Scientist: The surface this binder covers combines strands, loops and a helix face, with many acidic residues around a hydrophobic patch. It belongs to a HicB-like antitoxin domain-containing protein from a toxin-antitoxin system.

The target sequence is: MNKLFYPAVFHKAEEGGFWISFPDFPECLTEGDDMQEAYEMAVEALGLVLTGRAEEKEEIPKPTEVDQITVDNGVLVIVEFDMMEYQRKHNSRAVKKTLSIPEWLNDAAIKAGVNFSQVLQEALMEKVK

The starting 63-residue minibinder is: SKEERIKRRSKRLIGILELYAEEIIKKYKKSGSEEDLKMIARIIRMITWFVETSKEKIKEIAQ

The two are predicted to dock like this:
Amino acid sequence: MNKLFYPAVFHKAEEGGFWISFPDFPECLTEGDDMQEAYEMAVEALGLVLTGRAEEKEEIPKPTEVDQITVDNGVLVIVEFDMMEYQRKHNSRAVKKTLSIPEWLNDAAIKAGVNFSQVLQEALMEKVK
Amino acid sequence: SKEERIKRRSKRLIGILELYAEEIIKKYKKSGSEEDLKMIARIIRMITWFVETSKEKIKEIAQ
Repeated sequence: MNKLFYPAVFHKAEEGGFWISFPDFPECLTEGDDMQEAYEMAVEALGLVLTGRAEEKEEIPKPTEVDQITVDNGVLVIVEFDMMEYQRKHNSRAVKKTLSIPEWLNDAAIKAGVNFSQVLQEALMEKVK
Repeated sequence: SKEERIKRRSKRLIGILELYAEEIIKKYKKSGSEEDLKMIARIIRMITWFVETSKEKIKEIAQ
């Protein structure tokens, strides 16, 4: 299970909507016109920050405990991040793998019109759940 | 309009991030610390994201 949970503060804007900050990531700011957009933007911004820090092998802080966060004019929202979902949504880069399979199986699969890449991906997704 | 709202939102957030970057740059000039350089890079990555995200949303509206 590769889900992470970080607190975000959804600050009410005077004009309506929210601007969002993350106590654990000072650079992670965003906003939305309503709660749904604000949450969607918060997930995207958090994903950008987490993947960027991970790519550069930087430390990722542990989530600040919710009882240490003060919210004046807004709400505290726990934002869920799933690296696999984020990668699925944002990463289309393919890698090549060289594999060996029995010739009889290869021939049968070709006759059946099997998409080898698709079948492999589906099987791998099941195993990494 | 939705397009005008997207442009205004991105510009506002970019402005906040630019001010933050300026603060960290001042800190870096005194400290020379690698951590300050990392934060500057993180802010630039966020700004780039806002620019690209704005363009995509505006393109979708124009369809």

How do they meet?

Colleague: The binder's first helix lies mainly over the target's strands, and its second along the target's helix. Every structure and effect on binding here is computed rather than measured. Each candidate is made from, and compared with, the best design so far, the incumbent.

Scientist: Binder Thr48, in the second helix, has no stable target contact. Could aspartate in place of Thr48 give a tighter hold?

Colleague: No, the predicted hold stays similar. Aspartate finds no partner either, so the starting design remains the incumbent.

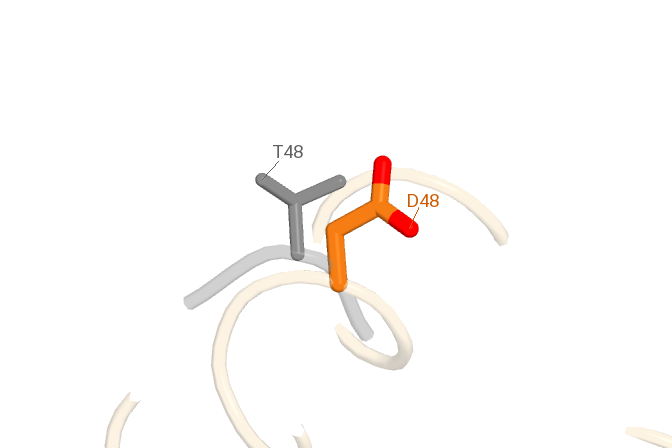
Aspartate in place of Thr48, old side chain gray and new orange; target residues, blue in close-ups, are too distant to appear. The close-ups each come from a single predicted structure, whose polar contacts are dashed; some don't hold up in repeat predictions, and the text doesn't count them.

Scientist: Take lysine in place of both Arg5 and Met39, and leucine in place of Trp49. Arg5 forms a salt bridge with target Asp33, Met39 touches target Pro26 and Glu27, and Trp49 covers target Met41, Glu44, Ala45 and Leu48. Which way does affinity shift?

Colleague: Downward; predicted affinity drops, and the incumbent stays. Lys5 and Leu49 only graze the target, and Lys39 has no lasting contact. Leucine probably cannot replace the broad tryptophan ring, but any of these losses could contribute.

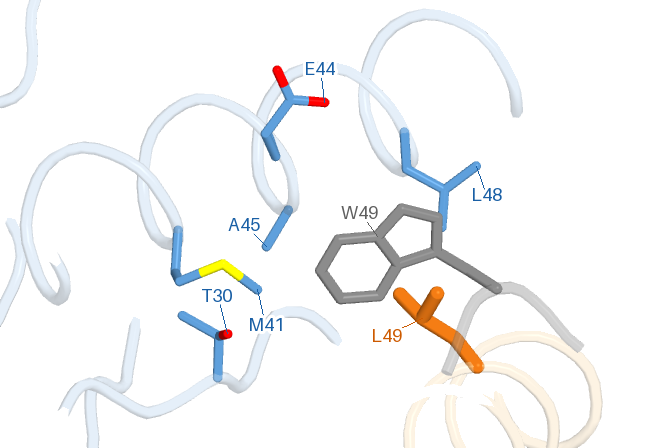
Leucine in place of Trp49, beside target Met41, Glu44, Ala45 and Leu48.

Scientist: Second-helix Arg42 lies against target Glu27 and Arg53 and pairs with target Glu58. Would glutamate in place of Arg42 hurt binding?

Colleague: No, it is predicted to help, and this becomes the incumbent. Glu42 touches target Gly52, while binder Lys2 gains a salt bridge to target Glu37. Relieving repulsion from target Arg53 may outweigh the new repulsion from target Glu58.

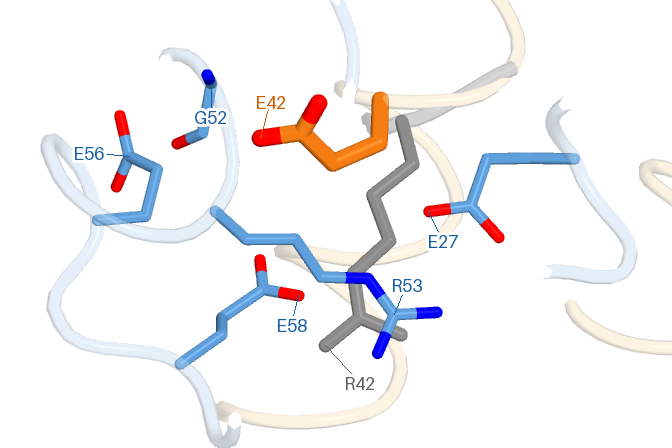
Glutamate in place of Arg42, with target Gly52, Arg53 and Glu58.

Scientist: Consider lysine in place of Arg9, arginine in place of Leu13 and isoleucine in place of Phe50. Arg9 bridges target Glu31 and Asp33, Leu13 covers target Trp19 and Leu29 through Glu31, and Phe50 meets target Thr30 and Glu31. Does binding rise?

Colleague: No, predicted binding falls sharply, so none is kept. The binder cannot be placed reliably, leaving no contacts to show which substitution is responsible.

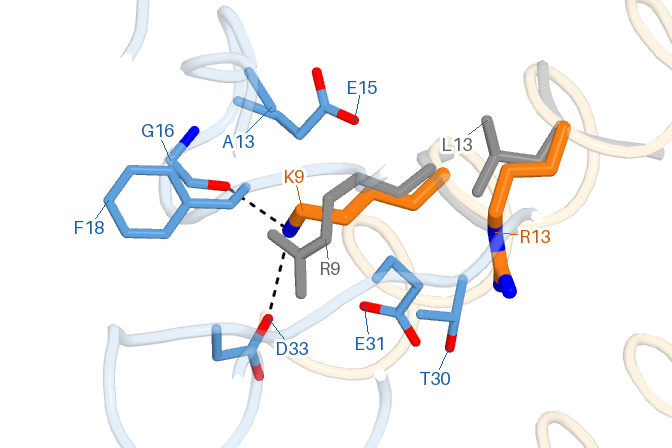
Lysine in place of Arg9 and arginine in place of Leu13, with target Thr30, Glu31 and Asp33.

Scientist: Lys2 pairs with target Glu37, Arg8 touches target Glu15, and Glu42 sits by target Gly52 and Glu58. Could arginine in place of Lys2, valine in place of Arg8 and histidine in place of Glu42 tighten the hold?

Colleague: Yes, a tighter hold is predicted, and all three carry forward. Arg2 bridges target Asp33 and Glu37, and Val8 still meets target Glu15. His42 nestles among target Glu27, Gly52 and Arg53 and hydrogen-bonds to target Glu58. A largely neutral ring plausibly suits these mixed charges, though its contribution is not isolated.

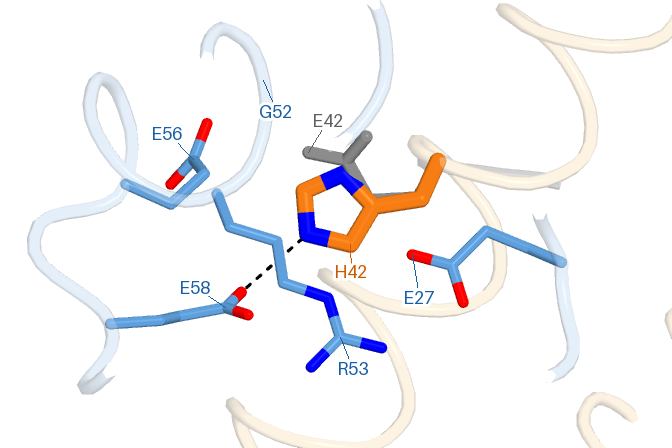
Histidine in place of Glu42, among target Glu27, Gly52, Arg53 and Glu58.

Scientist: Second-helix Met46 rests on target Glu27, Leu48 and Val49. Would serine in place of Met46 hurt?

Colleague: No, no real effect is expected, and the incumbent stays. Serine hydrogen-bonds to the backbone of target Glu27, perhaps offsetting the lost hydrophobic contact.

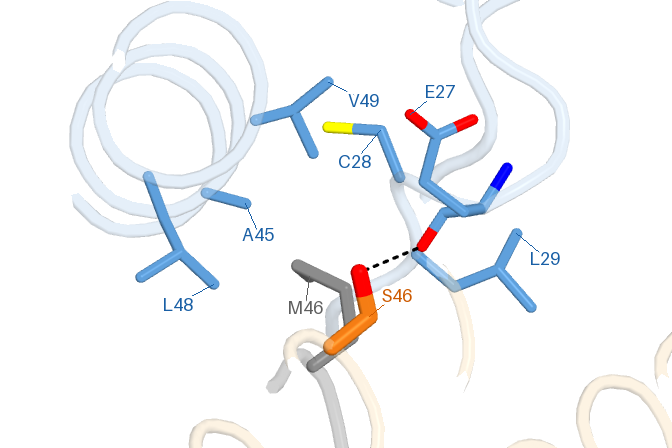
Serine in place of Met46, near target Glu27, Leu48 and Val49.

Scientist: First-helix Tyr20 leans on target Pro26. Does binding rise with leucine in place of Tyr20?

Colleague: No, predicted binding stays flat, so tyrosine remains. Leucine reaches the same proline, suggesting that this contact needs no aromatic ring.

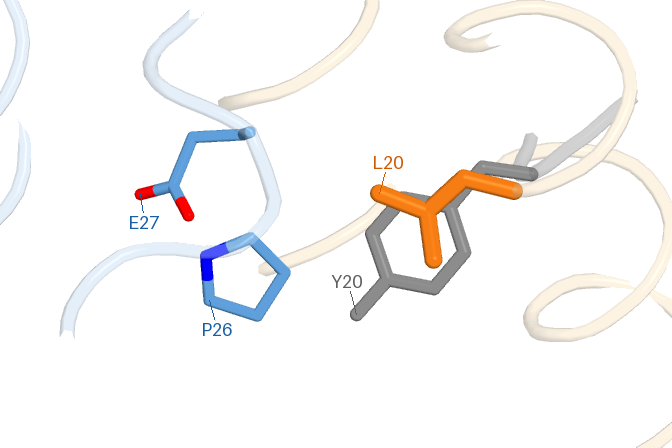
Leucine in place of Tyr20, beside target Pro26 and Glu27.

Scientist: In the first helix, Leu13 touches target Trp19, Thr30 and Glu31, while Gly15 has no stable partner. Could valine in place of Leu13 and aspartate in place of Gly15 tighten the hold?

Colleague: Yes, the modelled hold is tighter, making this the incumbent. Val13 sits on target Leu29 and Thr30, and binder Asp15 has no lasting contact. Binder Arg9 gains target Gly17 and Phe18, plus a backbone hydrogen bond to target Glu15. The smaller valine may let the helix settle better, but either substitution could be responsible.

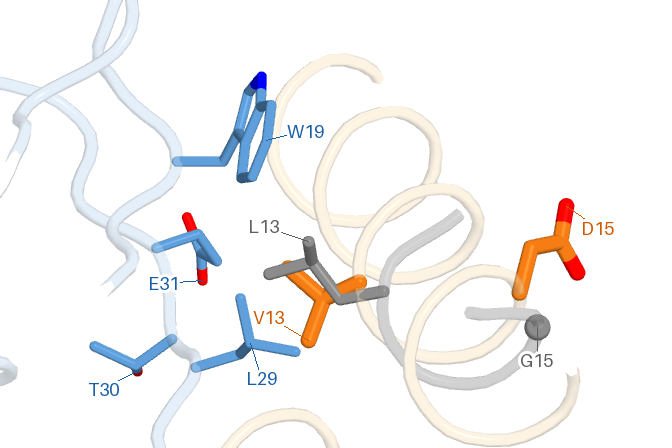
Valine in place of Leu13 and aspartate in place of Gly15, with target Trp19, Leu29, Thr30 and Glu31.

Scientist: Take leucine in place of Tyr20, valine in place of Ile24 and isoleucine in place of Thr53. Tyr20 meets target Pro26, Ile24 lacks a partner, and Thr53 grazes target Met41. Which way does affinity move?

Colleague: Neither way; predicted affinity is about unchanged, and none is kept. Leu20 adds target Glu27, while the other two remain peripheral, which may explain the tie.

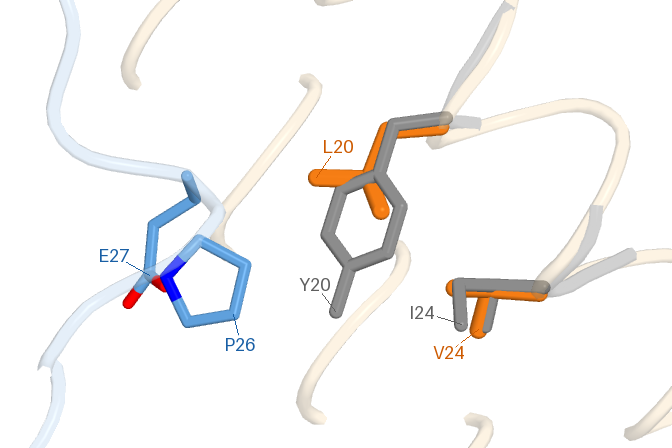
Leucine in place of Tyr20 and valine in place of Ile24, with target Pro26 and Glu27.

Scientist: First-helix Val8 contacts target Glu15. Would lysine in place of Val8 hurt?

Colleague: No, the prediction shows no real effect, and valine stays. Lysine touches the same glutamate without forming a salt bridge, so its charge apparently adds little.

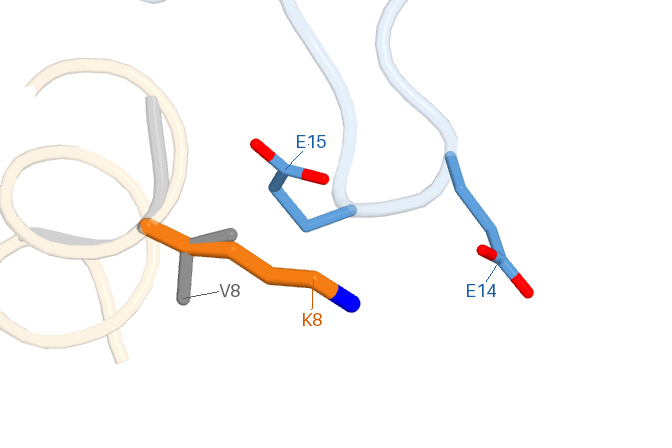
Lysine in place of Val8, near target Glu14 and Glu15.

Scientist: Arg9 bridges target Glu31 and Asp33, and second-helix Lys57 bridges target Glu31 and Glu37. Does binding rise with glutamate in place of Arg9 and leucine in place of Lys57?

Colleague: No, computed binding falls steeply, and the incumbent stands. The binder shifts, Glu9 lies near the like charges of target Glu15 and Glu31, and Leu57 scarcely reaches the target. Losing both positive partners for this acidic patch probably explains it.

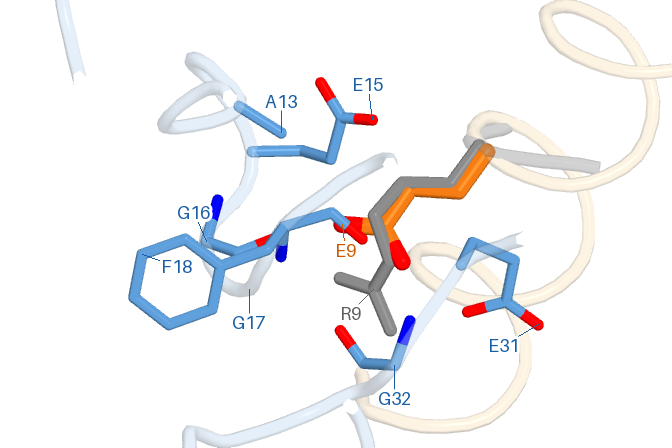
Glutamate in place of Arg9, with the old binder overlaid on the new pose, near target Ala13, Glu15 and Glu31.

Scientist: Met46 now contacts target Cys28, Ala45 and Leu48, and Thr53 skims target Met41. Could serine in place of Met46 and isoleucine in place of Thr53 tighten the hold?

Colleague: No, the expected hold is similar, and neither is kept. Ser46 bonds to the backbone of target Glu27, seemingly an even trade, and Ile53 remains marginal.

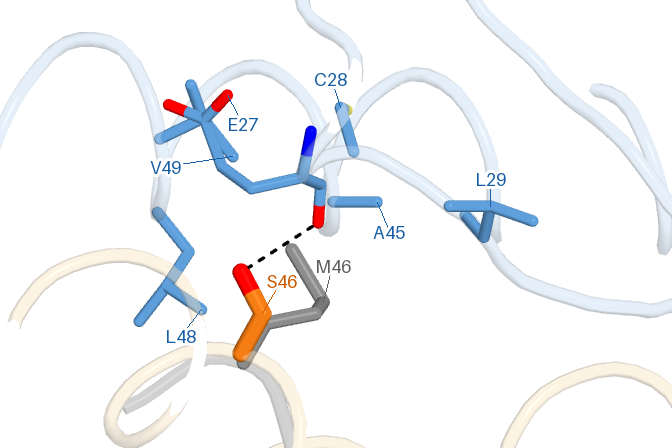
Serine in place of Met46, with target Glu27, Cys28, Ala45 and Leu48.

Scientist: Tyr20 touches target Pro26, while second-helix Ser54 has no stable contact. Where does affinity go with leucine in place of Tyr20 and threonine in place of Ser54?

Colleague: In neither direction, by the prediction, so the incumbent stays. Leu20 meets target Pro26 and Glu27, probably standing in for tyrosine, and Thr54 finds no partner.

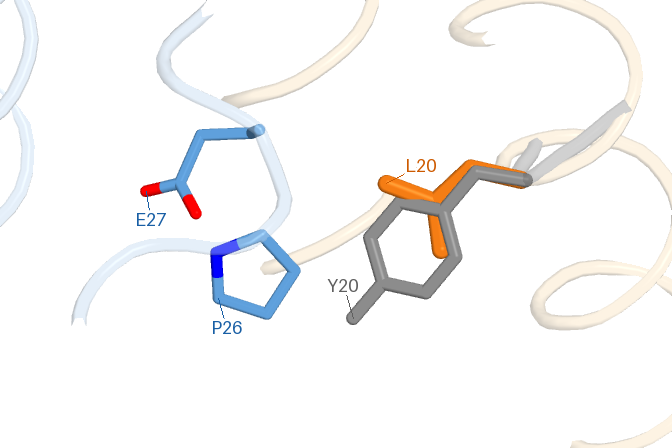
Leucine in place of Tyr20, near target Pro26 and Glu27.

Scientist: Would leucine in place of both Ile14 and Tyr20, with asparagine in place of Glu18, hurt? Of these first-helix residues, only Tyr20 consistently touches the target, at Pro26.

Colleague: No, no real effect is predicted, and none carries forward. Leu20 again meets target Pro26 and Glu27. Binder Arg9 gains a hydrogen bond to the backbone of target Gly32 without evident benefit, and the other new residues stay off the interface.

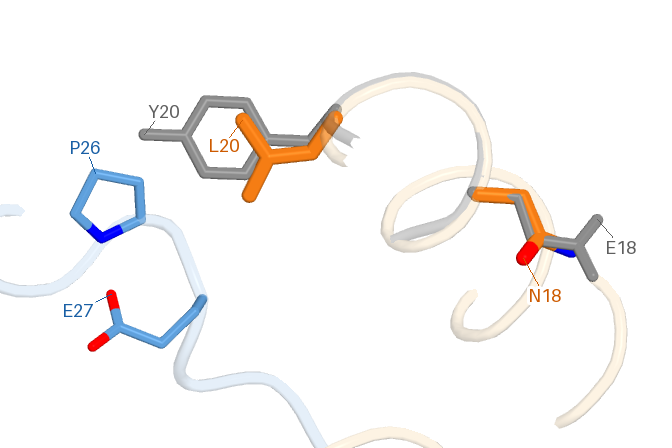
Leucine in place of Tyr20 and asparagine in place of Glu18, with target Pro26 and Glu27.

Scientist: On this incumbent, does binding rise with just leucine in place of Tyr20, the neighbour of target Pro26?

Colleague: No, modelled binding stays flat, and tyrosine remains. Leucine keeps the proline contact and adds target Glu27, which seems to matter little.

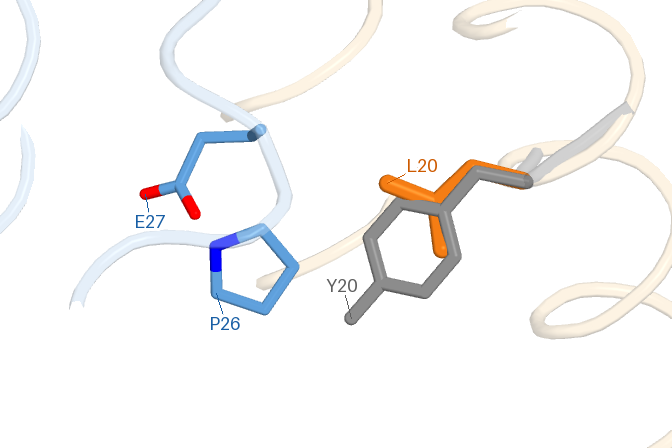
Leucine in place of Tyr20, alongside target Pro26 and Glu27.

Scientist: Take serine in place of Met46, isoleucine in place of Val51 and glutamate in place of Lys55, all in the second helix. Only Met46 engages the target, at Cys28, Ala45 and Leu48. Which way does affinity shift?

Colleague: Neither way; expected affinity is similar, so the incumbent stands. Ser46 recovers its bond to the backbone of target Glu27, and the others, lacking stable contacts, probably contribute little.

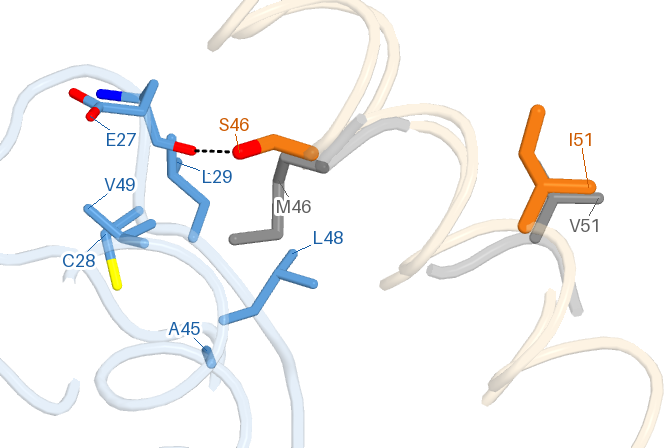
Serine in place of Met46 and isoleucine in place of Val51, with target Glu27, Cys28 and Leu48.

Scientist: Would serine in place of Met46 alone hurt, given those same methionine contacts?

Colleague: No, the computed effect is negligible, and methionine stays. The hydrogen bond to the backbone of target Glu27 returns and binder Arg45 reaches target Gly52, possibly compensating for lost packing.

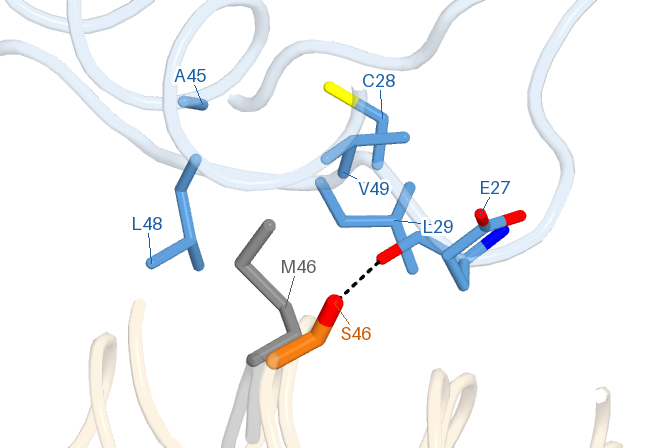
Serine in place of Met46, beside target Glu27, Cys28, Ala45 and Leu48.

Scientist: Arg2 bridges target Asp33 and Glu37, Arg5 pairs with target Asp33, and Val13 rests on target Leu29 and Thr30. Does binding rise with lysine in place of Arg2, tyrosine in place of Arg5 and histidine in place of Val13?

Colleague: No, a large fall is predicted, and none is kept. Lys2 disengages, Tyr5 keeps only target Glu15, and His13 merely brushes target Thr30. Lost salt bridges and a poorer fit against the strand may both contribute.

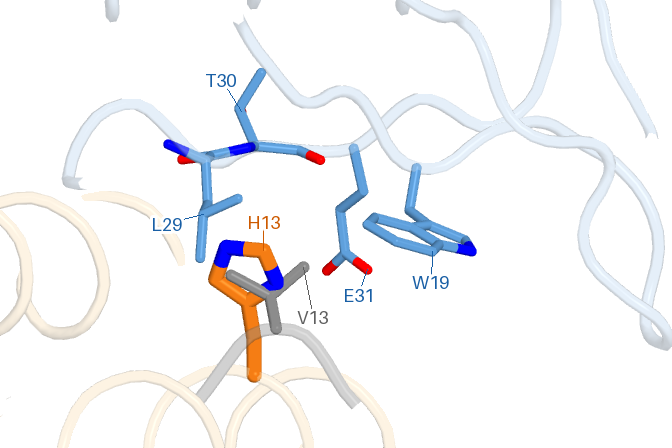
Histidine in place of Val13, with target Trp19, Leu29, Thr30 and Glu31.

Scientist: Arg9 bridges target Glu31 and Asp33, Leu17 touches target Glu27 and Leu29, and His42 hydrogen-bonds to target Glu58. Could lysine in place of both Arg9 and Leu17, with tryptophan in place of His42, tighten the hold?

Colleague: No, the predicted hold is far looser, so the incumbent stays. Lys9 loses the bridge to target Glu31, and Trp42 and binder Lys38 both lose target Glu56 and Glu58. Lys17 gains hydrogen bonds to the target backbone, apparently too little to compensate. The individual effects cannot be separated.

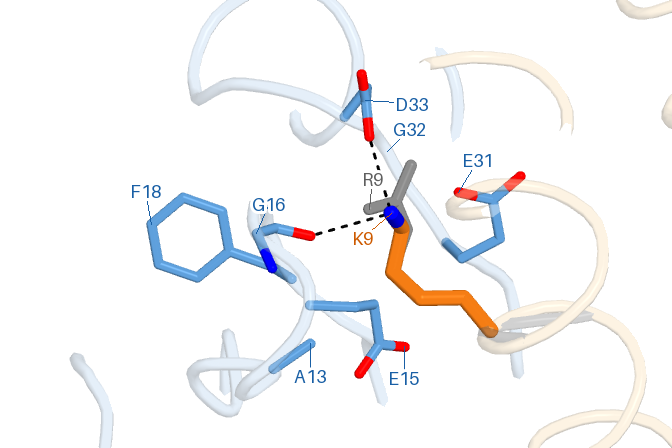
Lysine in place of Arg9, among target Glu15, Gly16, Glu31 and Asp33.

Scientist: Which design is best overall?

Colleague: The one carrying Arg2, Val8, Val13, Asp15 and His42, which has a confidently modelled interface and is predicted to bind far better than the start.

Its sequence is: SREERIKVRSKRVIDILELYAEEIIKKYKKSGSEEDLKMIAHIIRMITWFVETSKEKIKEIAQ

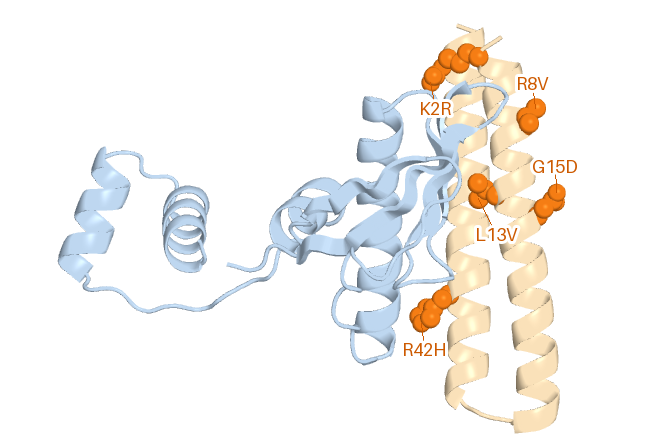
The whole final complex, target pale blue and binder pale orange, with side chains that differ from the start as orange spheres.

Scientist: What does this target want from a binder?

Colleague: The predictions favor positive binder residues, Arg2, Arg5, Arg9 and Lys57, facing target Glu31, Asp33 and Glu37. They favor hydrophobic cover in the middle from binder Val13, Leu17, Trp49 and Phe50. At binder position 42, amid mixed charges, glutamate beats arginine, and histidine features in the best design. Position 20 accepts tyrosine or leucine, position 46 methionine or serine, and position 8 valine or lysine.

They argue against stripping salt bridges from the acidic patch, putting large polar residues at position 13, shrinking Trp49 or replacing Arg9, even with lysine, although each of those warnings comes from substitutions made in combination.